Side-chain swaps in a nanobody designed against YbeY

The target was YbeY, a bacterial endoribonuclease involved in ribosomal RNA maturation. The site combined a helix with a nearby strand and the loop following it. None of the structures or effects described here was measured; all are predictions from computer models.

Target sequence: MITINVEQSVLKDEQKLPKDLIMHVQEAVNGTVPMKKDGVIEVAFVSEAHIQRLNRTHRGKDTITDVLSFEYPDQKDIIGDVAICYNQAKRQAQEGILKEVVDLLVHGILHVLGYDHEKSGQDKLMFSLQDKIVDLLL

Starting nanobody sequence: QVQLQESGGGLVQAGGSLRLSCAASGSNISDSDMGWYRQAPGKQREFVAISERGGTDYAGSVKGRFTISRDNAKNTVYLQMNSLEPEDTAVYYCNVIQGHYKYWGQGTQVTVSA

The two are predicted to dock like this:
């Protein structure tokens, strides 16, 4: 079972995810994903400069990206974190910013839980789980 | 797998200095991002300083007072803390990022008395 903490104080009030939506994301993940881990996943919205720095150092790309995730393999309480760039999400959104941010959030959580869309055969599993979870929320 | 051990914390009077060390084992950290974070009682863990390939960065509240540095031969990162204030009281953690993983130390307590 996972708990999701979202730090979004850098966002304007109208940009923030509602607390009940964050709870529904947590419930949908716990109900849909075959559970492998217990703990807290910390989510933060970060600047373009910050996520570009993370992407350069850890993915070998010096570009702004939408979401990055990190596992904490030997921690008991916090098991990983997700960084989301709101401005990049806004630029790429096709069905509204809220849906885009929720998609990125669910995507990042699945990565913390060990799913990887870049390995053969795992991309369809991960996107299928992501789609199921997002469908429960919208 | 990286294992991190912080040391150098303690009790110090306001205006004093401390130097924290974070020794890494299990992997070479010379080309990894290393950071210092802190957590005061009842608060969330907050960023303090980072040493990365492109340089260093600091939280605004510590800039000019704290300095992060490395000794790659010792596989160790340091945090020099000067002009300490009671508000700097916290457990200080180091971390390293390698690939998709972040590794954390167990922390070292810093207490700054008025």
């Amino acid at each position: 079972m996972i708990t999701i903490n979202v730090e979004q104080s850098v966002l304007k009030d109208e940009q923030k995810l509602p607390k009940d939506l964050i709870m529904h994301v947590q419930e949908a993940v716990n109900g849909t994903v075959p559970m492998k881990k217990d703990g807290v996943i910390e989510v933060a919205f970060v600047s373009e400069a910050h996520i570009q720095r993370l992407n350069r150092t850890h993915r070998g790309k010096d570009t702004i990206t939408d979401v990055l995730s990190f596992e904490y393999p030997d921690q008991k309480d916090i098991i990983g974190d997700v960084a989301i760039c709101y401005n990049q999400a806004k630029r790429q959104a096709q069905e509204g910013i809220l849906k885009e941010v929720v998609d990125l959030l669910v995507h990042g959580i699945l990565h913390v839980l060990g799913y990887d869309h870049e390995k053969s055969g795992q991309d369809k599993l991960m996107f299928s789980l992501q789609d199921k979870i997002v469908d429960l929320l919208l | 797998q990286v294992q991190l051990q912080e040391s150098g914390g303690g009790l110090v009077q306001a205006g004093g200095s401390l130097r924290l060390s974070c020794a890494a084992s299990g992997s070479n950290i010379s080309d990894s991002d290393m950071g210092w974070y802190r957590q005061a009682p009842g608060k969330q863990r907050e960023f303090v300083a980072i040493s990365e390939r492109g340089g260093t960065d600091y939280a605004g509240s510590v800039k000019g007072r704290f300095t992060i540095s490395r000794d790659n031969a010792k596989n160790t990162v340091y945090l020099q803390m000067n002009s300490l204030e009671p508000e700097d009281t916290a457990v200080y953690y180091c971390n390293v990022i390698q690939g998709h993983y972040k590794y954390w130390g167990q922390g070292t307590q810093v207490t700054v008395s008025a």

Residues are numbered sequentially along each chain, without an antibody numbering scheme. At the start, the binder's CDR3 lay along target F70 to P73, with framework Q1 and W104 reaching target D74, Y72 and Q75. Binder D33 in CDR1 met target T57 and H58, and binder E52 in CDR2 paired with target R53. All swaps were in the binder, and each variant was built on and compared with the best design so far, called the baseline.

The first variant was H100K, in CDR3, where the histidine made a backbone-to-backbone hydrogen bond with target E71. Its complex was predicted to be tighter than the starting one, and it became the baseline. Lysine kept the backbone bond and added a salt bridge to E71, probably because its long, positive side chain suited that carboxylate better than a mostly neutral histidine.

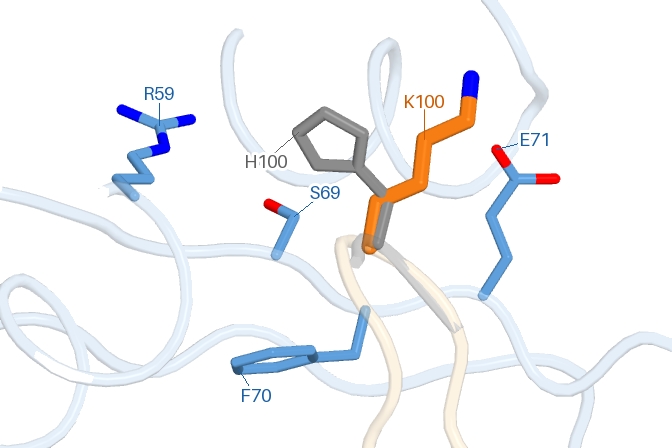
H100K beside target S69, F70 and E71, with the old side chain gray, the new one orange and target residues blue. Only one of the repeated predictions is pictured each time, with dashes for its possible hydrogen bonds; the text follows the consensus of the predictions, so the two can differ.

In D33N/G99W, binder D33 had rested on target T57, and G99 in CDR3 had grazed target H58 and F70. Against the baseline, the computed result was far worse. No reliable binding arrangement emerged. Tryptophan may have been too large for the glycine's place, although the loss of charge at position 33 could also have contributed.

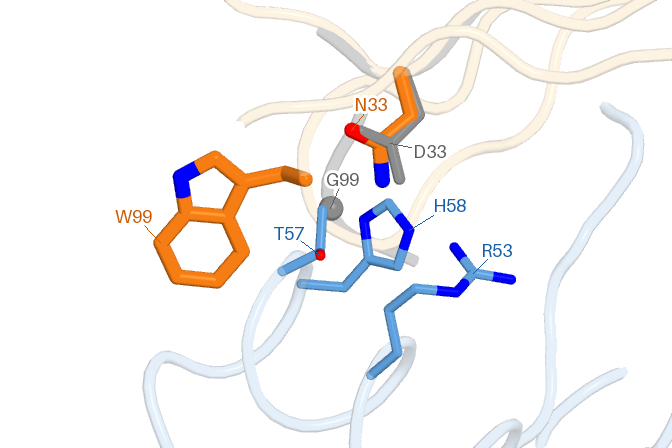
D33N/G99W laid onto the earlier pose, near target R53, T57 and H58.

D33T/Y101H/Y103V changed the same aspartate and two CDR3 tyrosines, Y101 lying against target E71 and P73, and Y103 against P73 and D74. This variant was predicted to lose much of its affinity, and its placement was uncertain. Aromatic rings pack well against proline, so shrinking both tyrosines plausibly weakened the hold on P73, but no swap was isolated.

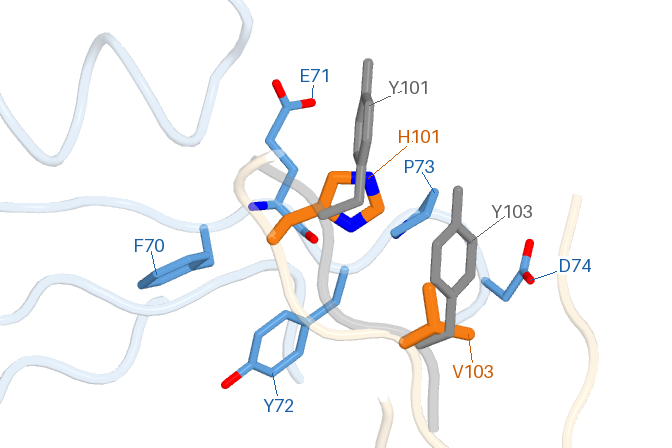
Y101H and Y103V laid onto the earlier pose, along target F70 to D74.

E52N/Y101R replaced a CDR2 glutamate that now only brushed target R53, together with the tyrosine on target E71 and P73. The pair rendered the binder far less potent in the model, leaving no dependable pose. Arginine might complement E71 in charge, yet it lacks the ring that covered P73. Either swap could have been responsible.

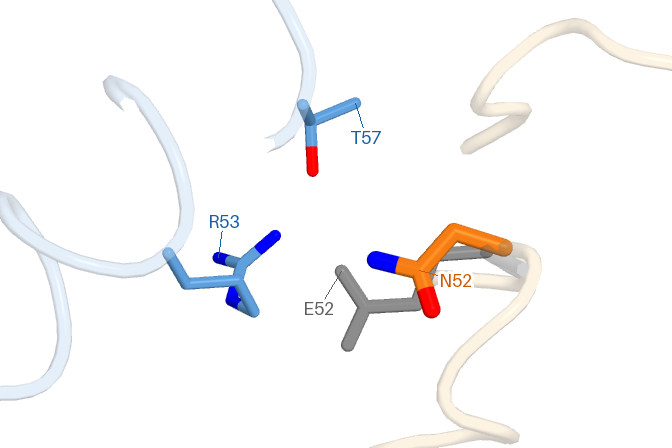
E52N from E52N/Y101R, laid onto the earlier pose near target R53 and T57.

G54D altered a CDR2 glycine with no consistent target contact. When assessed, the binder was predicted to perform much like the baseline, which was retained. The aspartate only skimmed target R56, apparently too peripherally for the opposite charges to help.

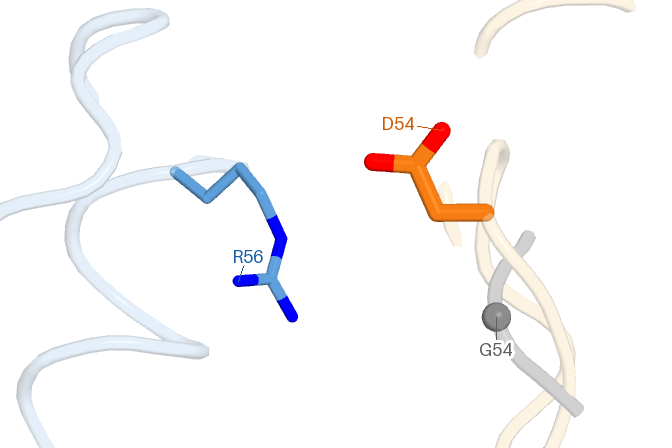
G54D near target R56.

K102R changed a CDR3 lysine that packed against target F70 and Y72, hydrogen-bonded backbone to backbone with E71 and formed a salt bridge with D81. The variant was predicted to bind less tightly than the baseline and could not be placed with confidence. Since the charge was conserved, shape probably mattered: lysine's slim chain may reach D81 past the aromatic rings more easily than arginine's broad guanidinium group.

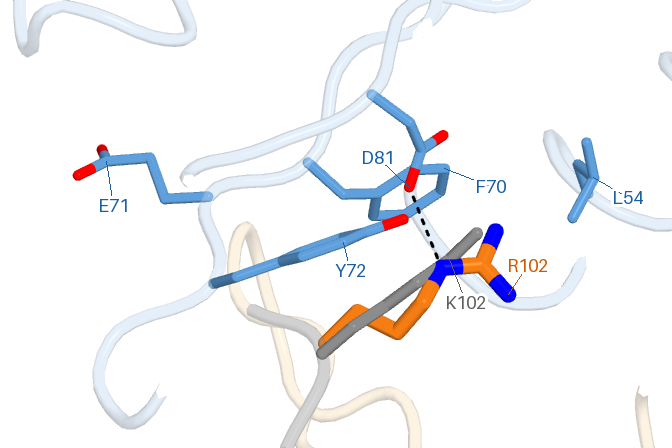
K102R among target L54, F70, E71, Y72 and D81.

N28D/S32N/D33A lay entirely in CDR1, where only D33 had a steady contact, with target T57. The computed comparison came out better, and all three swaps entered the baseline. Alanine still packed on T57, while D28 and N32 made no lasting contact. Removing a carboxylate with no salt-bridge partner may have eased burial, but the contacts did not explain the gain or assign it to one swap.

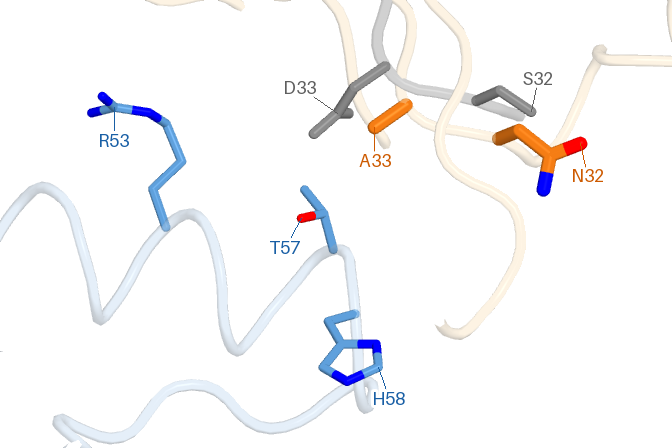
D33A and S32N, with target R53, T57 and H58.

K100H/Y101R restored histidine in place of the lysine bridging to target E71 and replaced the tyrosine on target E71 and P73. The variant was predicted to lose affinity heavily and had no trustworthy pose. Histidine had been compatible with the starting complex, which cast suspicion on Y101R, although giving up the salt bridge probably added to the cost.

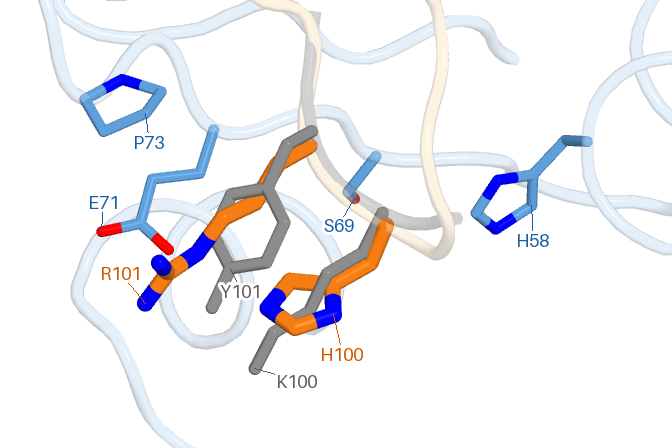
K100H/Y101R near target H58, S69, E71 and P73.

G99L/K102I/Y103D changed a glycine now making a backbone hydrogen bond with target H58, the lysine paired with target D81, and the tyrosine against target P73 and D74. These swaps made the modelled binder far less potent, with no settled placement. Isoleucine cannot form the salt bridge, aspartate could repel D74, and leucine could crowd H58, so several causes were plausible.

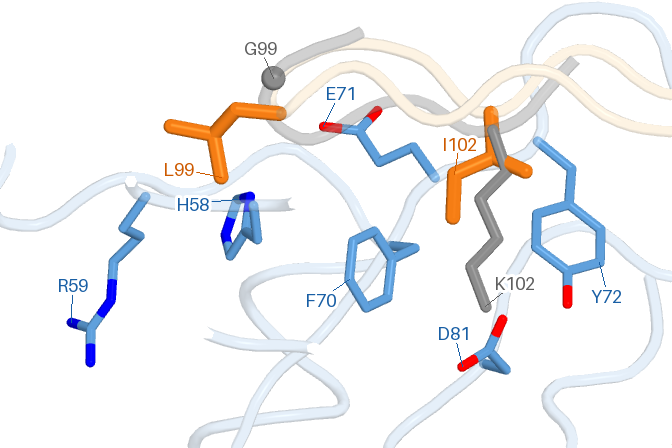
K102I and G99L laid onto the earlier pose, with target H58, F70, Y72 and D81.

In I50T/Y103N, the CDR2 isoleucine had lightly touched target R53 and T57, and the tyrosine had lain against target P73 and D74. The binder was predicted to underperform the baseline by a wide margin, and its position was unresolved. Both swaps introduced smaller, more polar side chains, suggesting that lost packing surface at either position was costly.

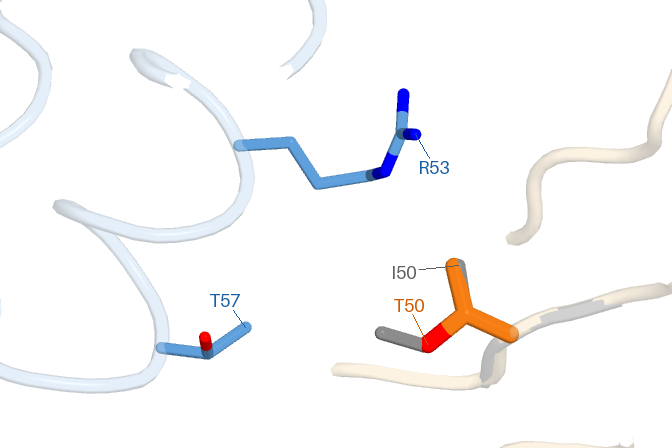
I50T from I50T/Y103N, laid onto the earlier pose near target R53 and T57.

D57E lengthened a CDR2 aspartate that formed a salt bridge with target R53. The complex was predicted to be about as tight as the baseline, and the swap was not kept. Glutamate preserved the bridge and added packing against R53, whose flexible side chain could presumably accommodate either acid.

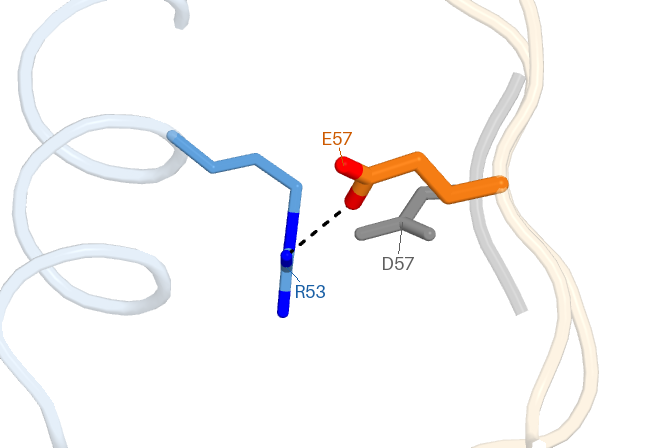
D57E beside target R53.

G99V/Y101D replaced the glycine bonded to target H58 and the tyrosine on target E71 and P73. Relative to the baseline, the prediction was far worse, and no convincing pose was found. Branched valine may have strained a backbone suited to glycine, while aspartate removed the ring and brought negative charge toward E71.

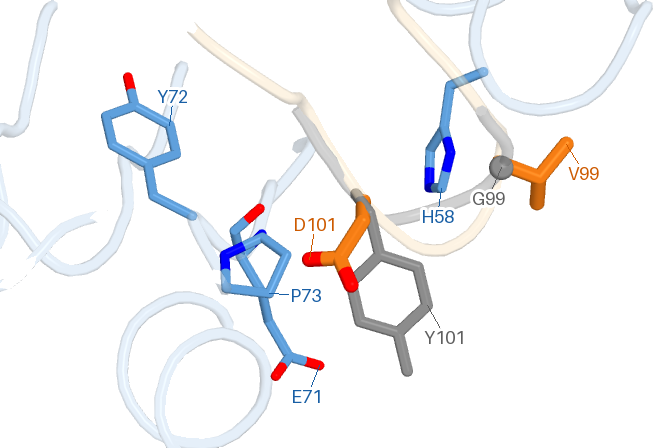
G99V/Y101D laid onto the earlier pose, near target H58, E71 and P73.

E52N/R53P changed adjacent CDR2 residues: binder E52, by then in a salt bridge with target R56, and binder R53, which had no steady contact. The variant gained substantially in predicted affinity and became the baseline. N52 packed against target R53 and hydrogen-bonded to that residue, including its backbone, and to target D62. P53 rested on target R56. Binder F47 and I50 gained packing on target H50, and I50 also on target R53, while the A33 contact with target T57 and the G99 bond to target H58 disappeared.

A neutral amide can both donate and accept hydrogen bonds, which suits a patch holding arginine and aspartate. Proline may have braced the loop while removing a positive charge near the target's arginines. The shares of the two swaps were not separated, but the gain suggested that Y101R had driven the loss in E52N/Y101R.

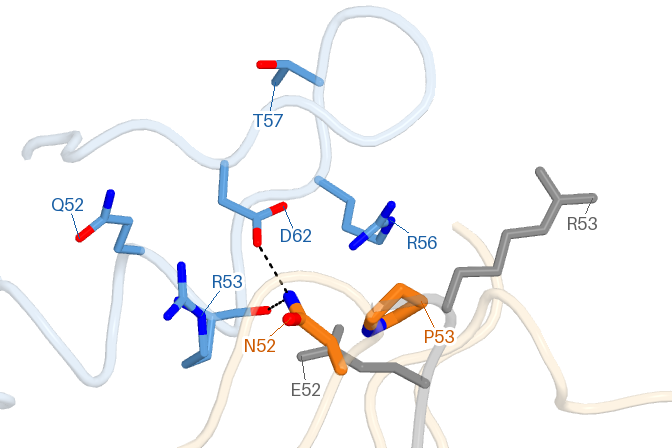
E52N/R53P with target R53, R56, T57 and D62.

P53R/G55R/Y101V replaced the proline on target R56, a CDR2 glycine grazing target R53, and the tyrosine on target E71 and P73. The combination left the binder far less potent by prediction and without a credible pose. Added arginines could have been repelled by target R53 and R56, and valine offered P73 little surface, though these effects could not be untangled.

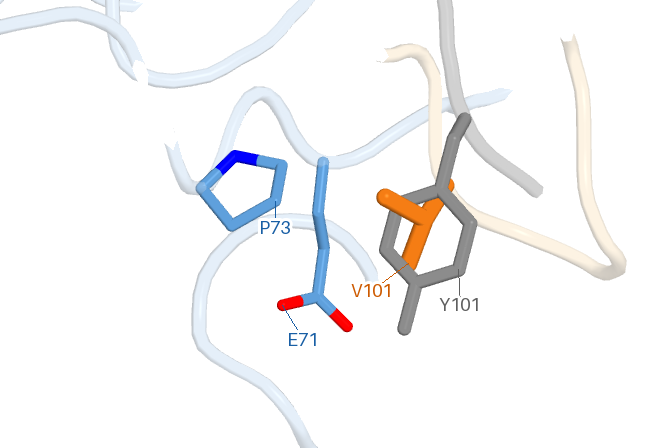
Y101V from P53R/G55R/Y101V, beside target E71 and P73.

K100N replaced the lysine that held target E71 through packing, a salt bridge and a backbone hydrogen bond. On assessment, the modelled binder fell far short of the baseline. Asparagine retained only the backbone bond. Farther away, binder I50 lost its contact with target H50, and N52 lost its packing and a hydrogen bond with target R53. As with histidine, the result suggested that the backbone bond benefited from a long, positive side chain, which may also have steadied the wider interface.

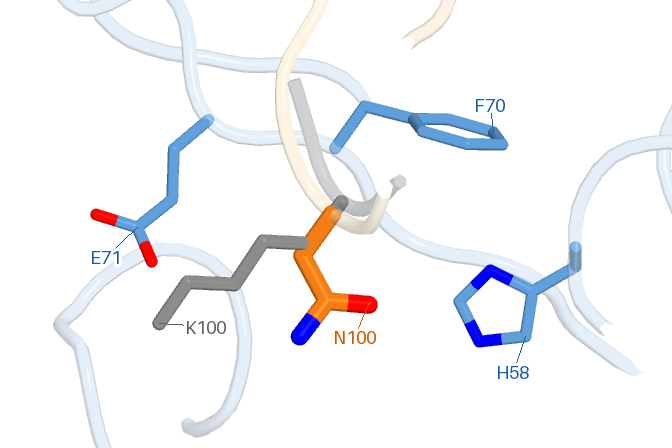
K100N near target H58, F70 and E71.

Y101D/K102Y exchanged the tyrosine on target E71 and P73 and the lysine that lay along target F70 and Y72 and paired with D81. The complex was predicted to be far weaker than the baseline. The binder adopted a different pose, in which D101 hydrogen-bonded to target H117 but sat near the like-charged E118. Y102 packed on target T65, D66 and Q88 and hydrogen-bonded to Q88 and Q92. These contacts apparently did not compensate for the original ring packing and salt bridge.

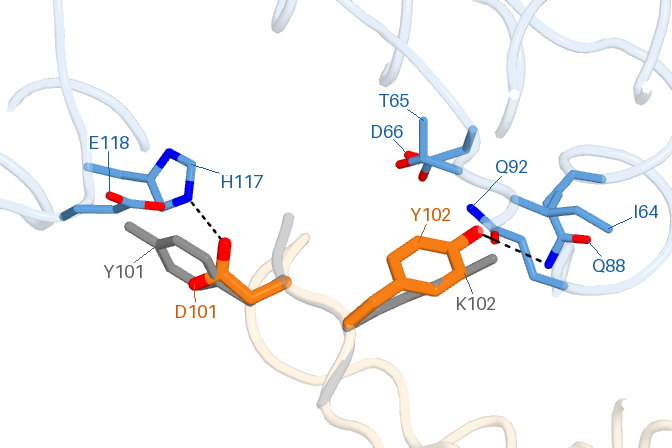
Y101D/K102Y with the old binder laid onto the new pose, near target T65, D66, Q88, Q92, H117 and E118.

P53L changed only the proline resting on target R56. Compared with the baseline, the computed outcome was far worse. Leucine found no stable contact. Binder D57 gained packing on target R53 but lost its hydrogen bond to target S47, while the N52 bond to target D62 and the I50 contact with target H50 also vanished. Proline therefore seemed to shape CDR2 for its neighbors in a way that a flexible hydrophobic residue could not.

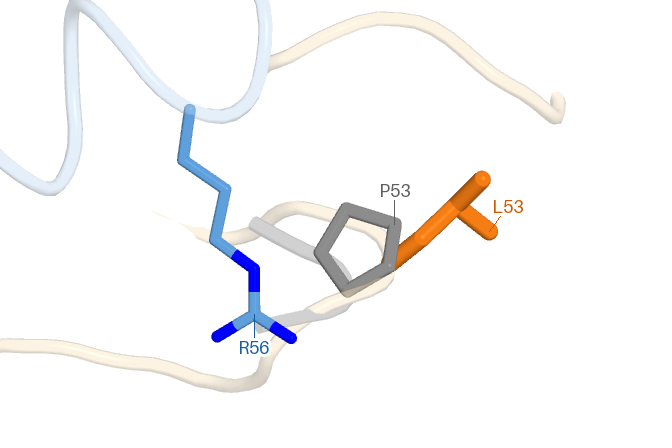
P53L near target R56.

The best design overall was the one obtained with E52N/R53P. It carried N28D/S32N/D33A/E52N/R53P/H100K and was predicted to bind far better than the starting nanobody, with a confidently modelled interface.

Final nanobody sequence: QVQLQESGGGLVQAGGSLRLSCAASGSDISDNAMGWYRQAPGKQREFVAISNPGGTDYAGSVKGRFTISRDNAKNTVYLQMNSLEPEDTAVYYCNVIQGKYKYWGQGTQVTVSA

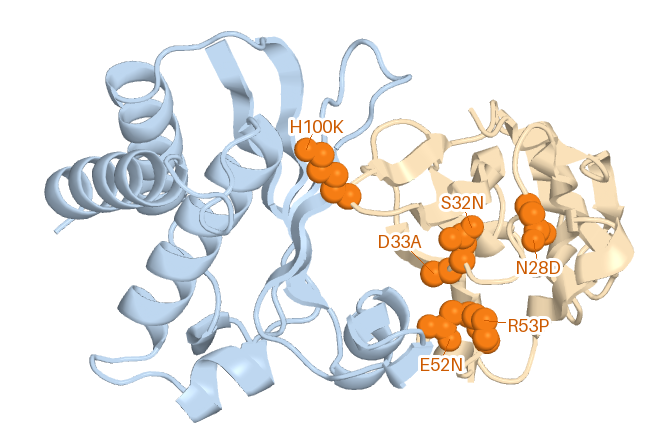
The whole final complex, with the target pale blue, the binder pale orange and side chains differing from the start as orange spheres.

Along the target's strand and loop, the predictions favored lysines at binder positions 100 and 102, paired with target E71 and D81, and backbone hydrogen bonds from both to E71. They also favored keeping Y101 and Y103 against target P73 and a glycine at 99, although these were changed only in combination. Around the helix, they favored asparagine at 52 for hydrogen bonds to target R53 and D62, proline at 53 against target R56, and hydrophobic F47 and I50 against target H50. Either acid served at binder 57 before CDR2 was remodelled, and aspartate at 54 made little difference. The changes to avoid, on these predictions, were arginine at 102, a short neutral residue at 100, leucine at 53, and combinations that enlarged G99 or removed the CDR3 tyrosines.